Nanobody mutations at the HxsD interface

This site on HxsD, a His-Xaa-Ser system protein from Enterobacterales, posed a mixed chemical problem: a strand with backbone groups available for hydrogen bonding, hydrophobic side chains to cover, and charges of both signs nearby. All structures and binding effects described here were computed, not measured.

Target sequence: MFIKTIEKTNHSELVVRNSLYWMSAYTRWQLGADDNDWIVSFESFDDTIKFEFERRLNDYKLREAHQSHTGHIRASIISTVLRSIDARLTE

Starting nanobody: QVQLVETGGGLVQPGGSLRLSCTASGFTFSDYWMNWVRQAPGKGLEWLSGIRGRSGSKYYVDSVKGRFTISRDNAKNTLYLQMNSLQPDDTAVYFCARTSTPDRGDTYEAAYWGQGTQVTVSS

Modelled complex:
């Protein structure tokens, strides 16, 4: 079992949860928090899982930064992505 | 030699409370991130809560937030978990776990474990 902390100032809840949603294909995980940090526990955490999680964190952070100028477009994109993810999770 | 010994488990009715203790030896307790992890019958390990050694920052999973309180006494080398509003789904073996390295980074392996203490919530 591996435990990773993520500063809330660097990554929002939405970014962390969207990234973790995809990590269910690789490992079981759990999300916790305190006032300053997110904490994630991973059942497995090899170099592949580390790379995939960090890549998704960066990707969703970038999307969120761009979407802060187009809030209604961001809401539409997030809704579409979540619907697409739901179609894949049963696999 | 790192040793972790959990105590305070037992049988409790739904809605009841228990306080778990974990006594640590063989390392500088205040330097390490300490964690509570449980395993329900026939299930995988579930991380519940952690507490940093230096800052004392406390972390909880959503399912226990507001019901469970983690604390530590660095002078007594003891980790605690106060569990309130217990339900049958909380029935598990509860483990105290220490990280492989001191509390100085952002990624840790839970490498040292106690033997666990049984908590049973049943009417």
């Amino acid at each position: 079992m591996f435990i990773k902390t993520i500063e809330k100032t660097n990554h929002s809840e939405l970014v962390v949860r969207n990234s973790l949603y995809w990590m269910s294909a690789y490992t079981r995980w759990q999300l916790g928090a305190d006032d300053n940090d997110w904490i994630v526990s991973f059942e497995s955490f090899d170099d592949t899982i580390k790379f995939e999680f960090e890549r998704r964190l960066n990707d969703y952070k970038l999307r969120e930064a761009h979407q802060s100028h187009t809030g209604h477009i961001r809401a539409s994109i997030i809704s579409t992505v979540l619907r697409s993810i739901d179609a894949r999770l049963t696999e | 030699q790192v040793q972790l010994v959990e105590t305070g488990g037992g049988l409790v009715q739904p809605g009841g409370s228990l306080r778990l203790s974990c006594t640590a030896s063989g390392f500088t307790f205040s330097d390490y991130w300490m964690n509570w992890v449980r395993q329900a019958p026939g299930k995988g390990l579930e991380w519940l809560s952690g507490i940093r050694g230096r800052s004392g920052s406390k972390y909880y999973v959503d399912s226990v937030k507001g019901r469970f309180t983690i604390s530590r006494d660095n002078a007594k080398n003891t980790l605690y978990l106060q569990m309130n509003s217990l339900q049958p789904d909380d029935t598990a073996v509860y483990f105290c776990a220490r990280t492989s390295t001191p509390d100085r980074g952002d990624t840790y392996e839970a490498a040292y474990w106690g033997q666990g203490t049984q908590v049973t919530v049943s009417s």

Numbering is sequential along each chain, and residues are the nanobody's unless marked as the target's. Initially, CDR3 paired with the backbone of target M1, I3 and T5, while W33, W47 and Y59 gathered around target I39. Each round was built on and compared with the baseline, the best design so far.

1. N35L replaced a CDR1 asparagine that grazed target I3. Predicted binding was essentially unchanged, so the baseline stayed. Leucine packed against that isoleucine, but W33 lost its packing on target I3 and T5, and R52 switched from target T5 to D34. The gains and losses may have cancelled.

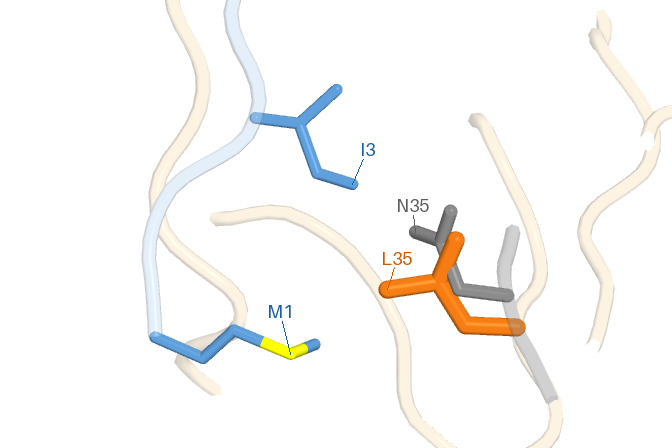
N35L beside target M1 and I3, with the old side chain gray, the new one orange and target residues blue. Here and below, any dashes link polar atoms that lie close in one sampled model; the text counts only contacts that most of the models share.

2. R52N/D106N neutralized a CDR2 arginine hydrogen-bonded to target T5 and a CDR3 aspartate salt-bridged to target K4. The pair was predicted to destabilize the complex and was dropped. No reliable pose emerged, so the lost charge pairing is only a possible cause.

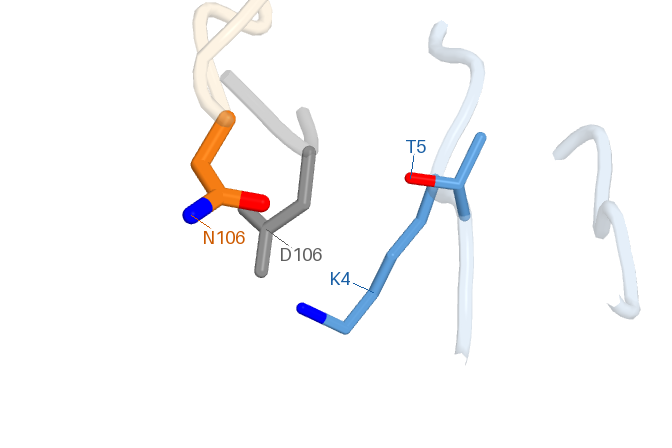
D106N overlaid on the baseline pose, near target K4 and T5.

3. K58R changed a CDR2 lysine at the fringe of target A33 and D34. The prediction hardly moved, and lysine stayed. Arginine remained just as peripheral, consistent with a conservative swap at a lightly engaged position.

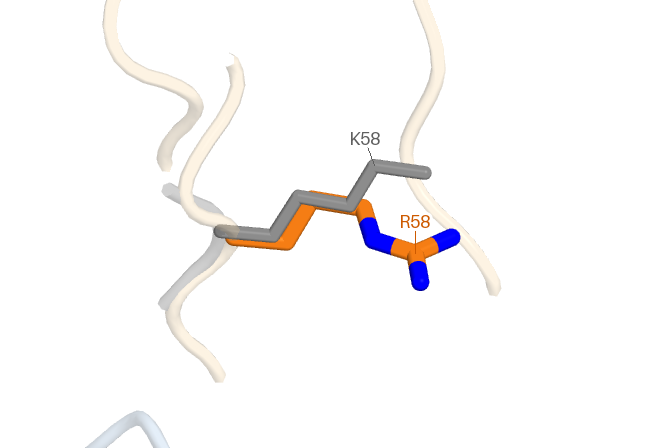
K58R, with no target residue close enough to draw.

4. D106L/A110Y altered both ends of the paired CDR3 stretch, where D106 met target K4 and T5, and A110 met target M1. The result was a predicted loss, leaving the baseline in place. The binding geometry was uncertain; either the missing salt bridge or tyrosine's bulk could have been responsible.

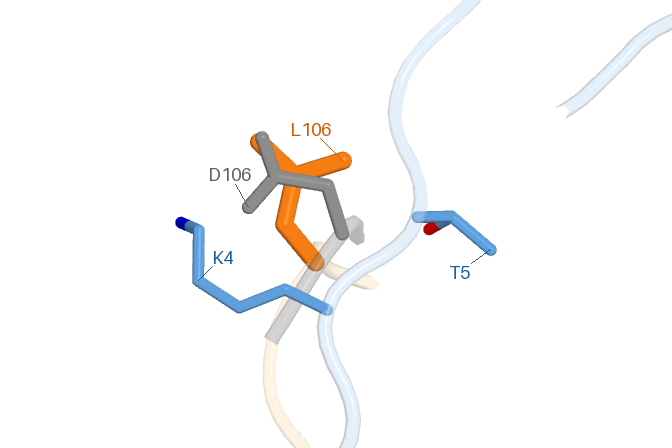
D106L beside target K4 and T5.

5. Y108L replaced a CDR3 tyrosine that shared a backbone hydrogen bond with target I3. The variant was predicted to bind about equally well and was not adopted. Leucine kept the bond, although Y59 lost contact with target A33. The ring seemed dispensable in this background.

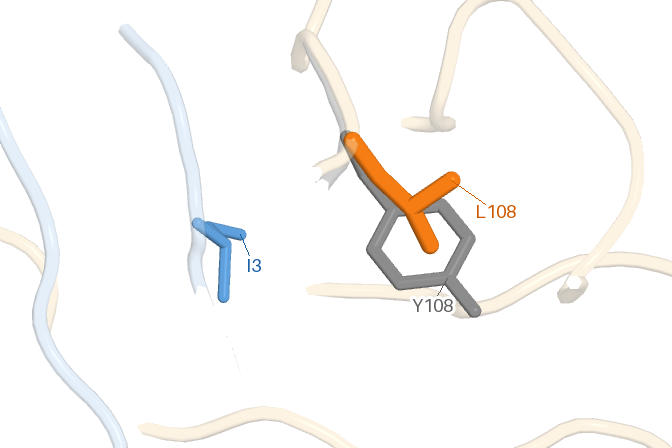
Y108L beside target I3.

6. T107S/Y108I changed adjacent CDR3 residues, one resting against target F45 and the other bonded to target I3. This variant was predicted to bind worse and was set aside, with no dependable pose. Serine lacks threonine's methyl group and isoleucine branches near the backbone, so either might have disturbed the fit.

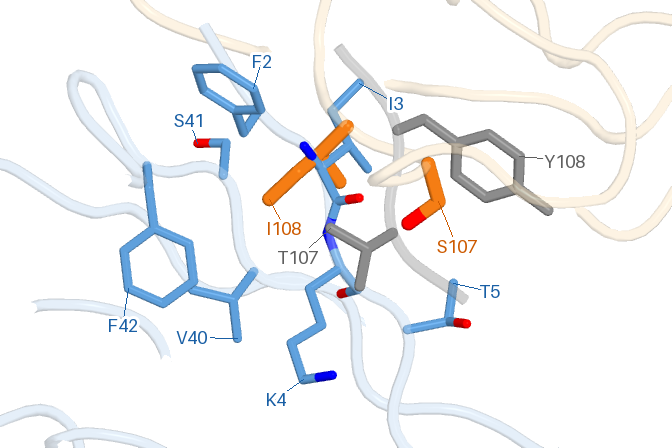
T107S/Y108I overlaid on the baseline pose, with target F2, I3, K4, T5 and V40 to F42.

7. Y108W enlarged the ring on the residue paired with target I3. A predicted loss followed, so tyrosine remained. The nanobody could not be placed reliably, but since leucine had been tolerated, the indole may have been too bulky.

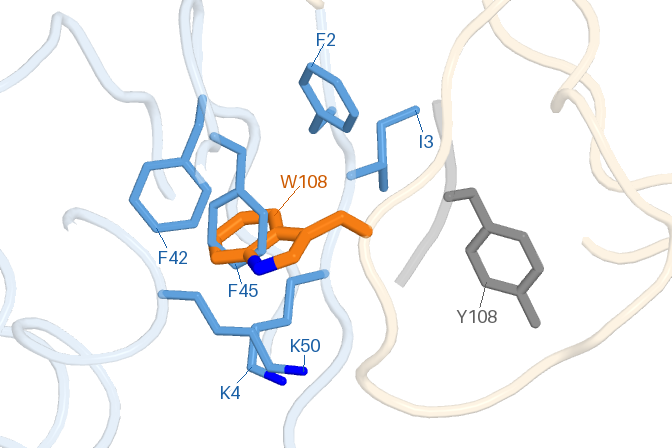
Y108W overlaid on the baseline pose, among target F2, I3, K4, F42, F45 and K50.

8. W33F/Y108D shrank the CDR1 ring covering target I3, T5 and I39, and put an acid at the CDR3 position paired with target I3. Together they were predicted to destabilize the complex and were discarded. Charge near a hydrophobic surface can be costly, but the pose was uncertain and neither mutation was isolated.

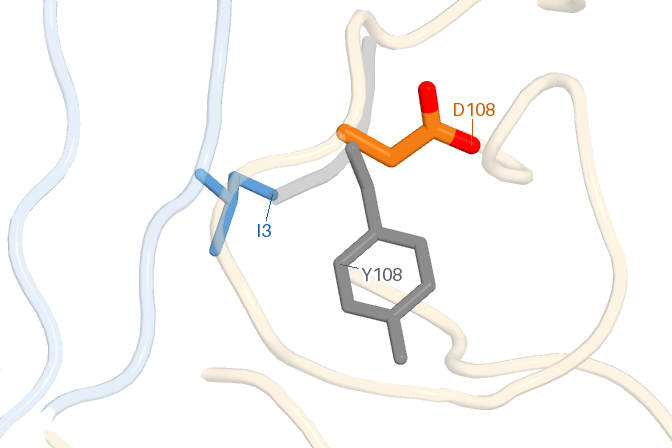
Y108D overlaid on the baseline pose, beside target I3.

9. N35T/A110K replaced the asparagine skimming target I3 and the alanine against target M1. Predicted binding worsened, and the starting design remained the baseline. No trustworthy contacts were available, though lysine's charge may have suited the methionine side chain poorly.

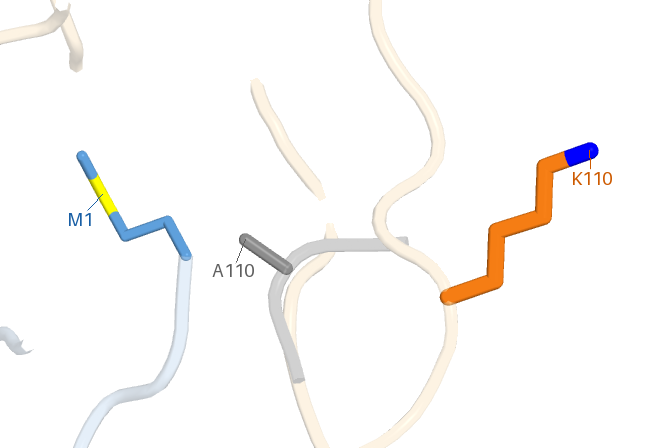
A110K overlaid on the baseline pose, beside target M1.

10. W33F/K58H changed the tryptophan over target I3, T5 and I39, and the lysine near target A33 and D34. The pair was predicted to stabilize the complex and became the baseline. F33 kept both isoleucine contacts but lost the threonine, while H58 stayed peripheral. Phenylalanine may have fitted the patch better, but the contacts did not establish which mutation helped.

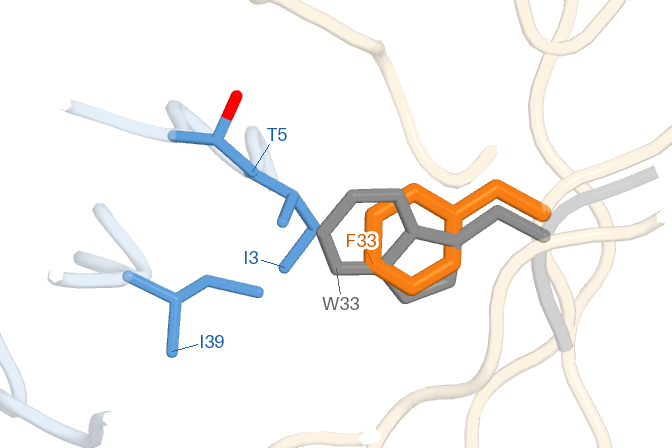
W33F beside target I3, T5 and I39.

11. A110L extended the small CDR3 side chain touching target M1. It brought a predicted gain and was carried forward. Leucine kept the packing and backbone bond with target M1 and also reached target I3, while framework L45 joined in against the methionine. It probably filled hydrophobic space that alanine had left open.

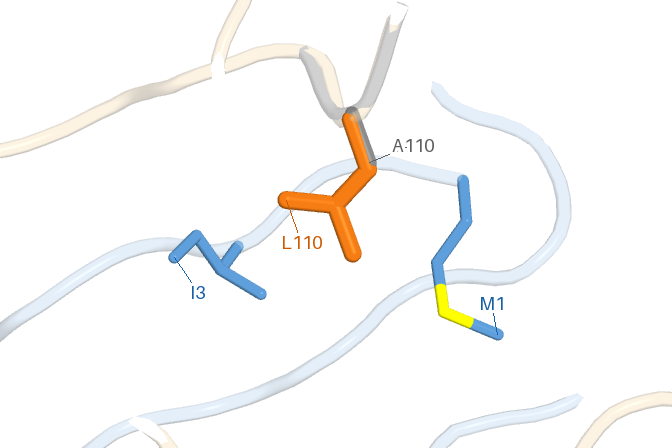
A110L beside target M1 and I3.

12. L110F put a ring in place of the leucine contacting target M1 and I3. The variant was predicted to bind worse, so leucine stayed. Phenylalanine had the same partners and backbone bond, leaving the loss unexplained by contacts; its flat, rigid shape may have fitted less well.

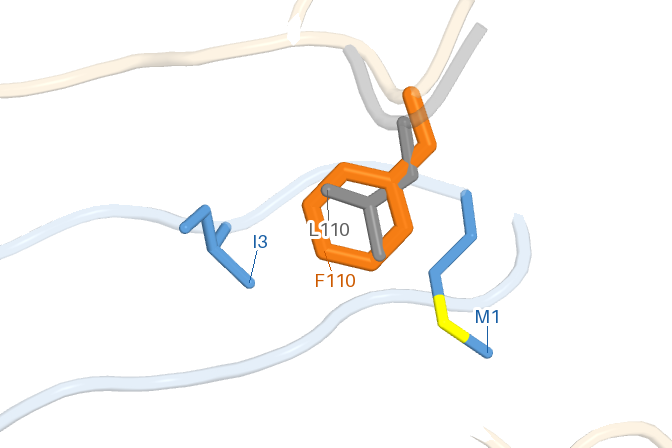
L110F beside target M1 and I3.

13. F33W/T99P changed the phenylalanine on target I3 and I39, and a CDR3 threonine that brushed target I3. The predicted loss was large, and neither was kept. The nanobody shifted: W33 packed only on target T5, P99 had no lasting contact, and R104 approached the like-charged target K4. Despite new R52 salt bridges, framework contacts with target M1 and I39 were lost. Proline may have distorted CDR3, though it was not tested alone.

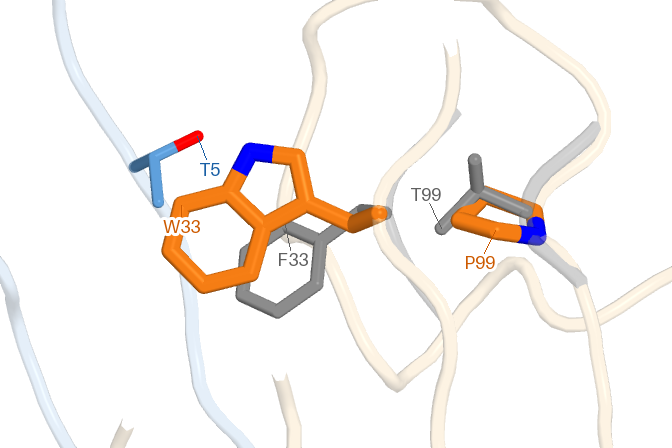
F33W/T99P near target T5, with the baseline overlaid on the new pose.

14. N35Q/Y59A lengthened the asparagine near target I3 and removed a CDR2 ring that lay across target A33, D34, D37 and I39, hydrogen-bonding to target D37. This design was predicted to bind better and became the baseline. Q35 packed against target I3, and A59 retained all of tyrosine's partners except target D37. R52 traded its bond to target T5 for salt bridges with target D34 and D37, while Y60 lost a backbone bond to target A33. Glutamine's reach, extra room for arginine, or both could explain the gain.

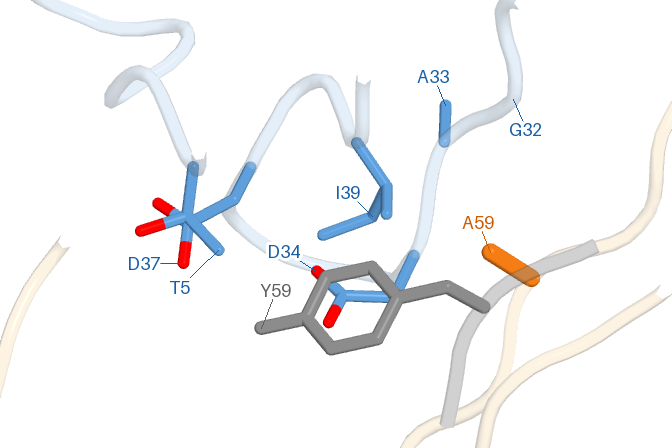
Y59A among target T5, G32, A33, D34, D37 and I39.

15. L110W placed tryptophan where leucine met target M1 and I3. It was predicted to destabilize the complex severely and was rejected. There was no credible pose, but the trend from leucine through phenylalanine to tryptophan suggested limited space.

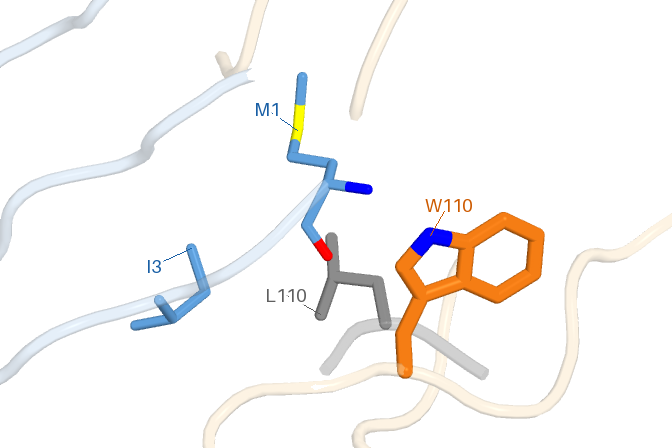
L110W overlaid on the baseline pose, beside target M1 and I3.

16. F33P/Y108L replaced the ring on target I3 and I39, and a tyrosine that by now also packed against target I3. A large predicted loss left the baseline unchanged. P33 made no persistent contact, and L108 kept only its backbone bond. Uncovering the isoleucines was the likely cost. Y108L had been neutral earlier, but in a different background, so proline cannot take all the blame.

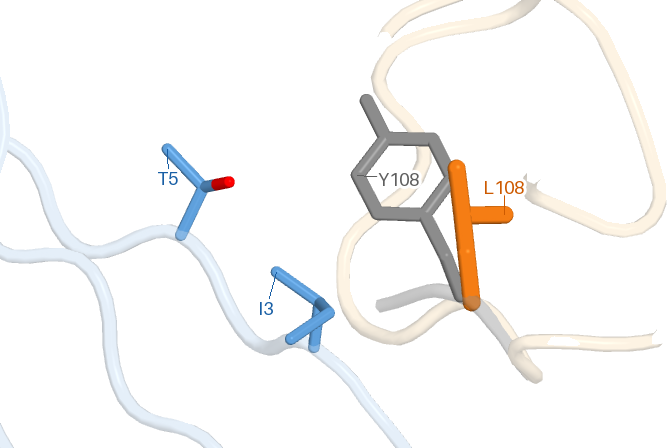
Y108L beside target I3 and T5.

17. L110P changed the leucine that covered target M1 and I3 and bonded to the methionine's backbone. The variant was predicted to bind far worse and was dropped. Its pose was unresolved, but proline lacks a backbone NH and plausibly broke the strand pairing.

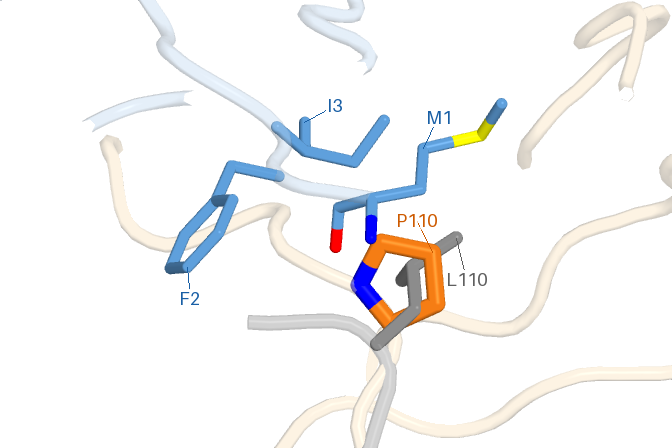
L110P overlaid on the baseline pose, with target M1, F2 and I3.

18. F33R/T107A replaced the phenylalanine on target I3 and I39, and a threonine that touched target F45 and hydrogen-bonded to target K4. The pair gave a predicted loss and was not retained. Both new residues made only glancing contacts, R52 lost its bridge to target D34, and Y108 lost its packing on target I3. Nearby target acids apparently could not compensate for the poorer hydrophobic cover.

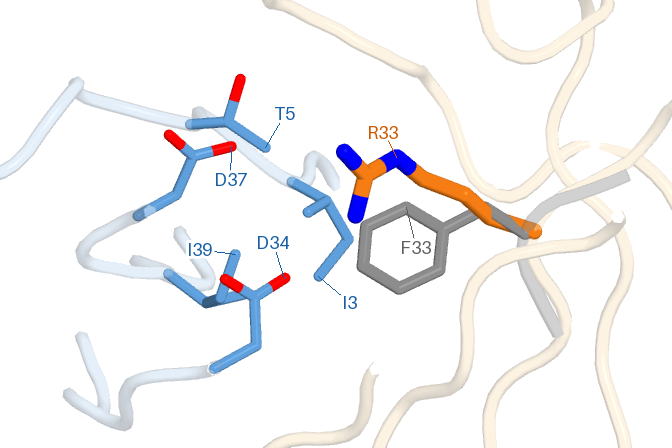
F33R near target I3, T5, D34, D37 and I39.

The best design in the series came from round 14. It carried W33F/N35Q/K58H/Y59A/A110L, had a confidently modelled interface, and was predicted to bind far better than the start.

Final nanobody: QVQLVETGGGLVQPGGSLRLSCTASGFTFSDYFMQWVRQAPGKGLEWLSGIRGRSGSHAYVDSVKGRFTISRDNAKNTLYLQMNSLQPDDTAVYFCARTSTPDRGDTYELAYWGQGTQVTVSS

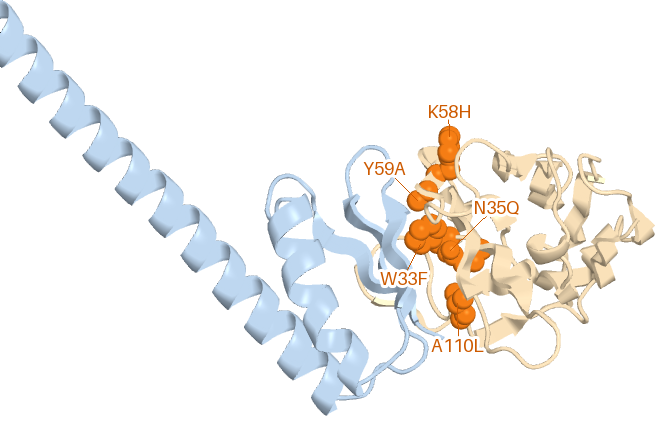
The final complex, with the target pale blue, the nanobody pale orange and side chains differing from the start as orange spheres.

For this target, the predictions favored a CDR3 backbone paired through positions 106, 108 and 110 with target T5, I3 and M1. The clearest side-chain preference was a medium-sized aliphatic residue at 110, where leucine outranked alanine, phenylalanine, tryptophan and proline. Hydrophobic cover of target M1, I3 and I39 also came from F33, V37, W47 and Y108, with Q35 packing alongside.

Around that core, the favored design matched charges: D106 with target K4, D62 with target R17, and R52 with target D34 and D37. It also had a small residue at 59 and threonine at 107, although these choices, like F33 and Q35, were tested only in pairs. The predictions argued against tryptophan at 108 and large rings or proline at 110. Less directly, they disfavored proline at 33 or 99, charges facing the hydrophobic patch, and removing the acid at 106.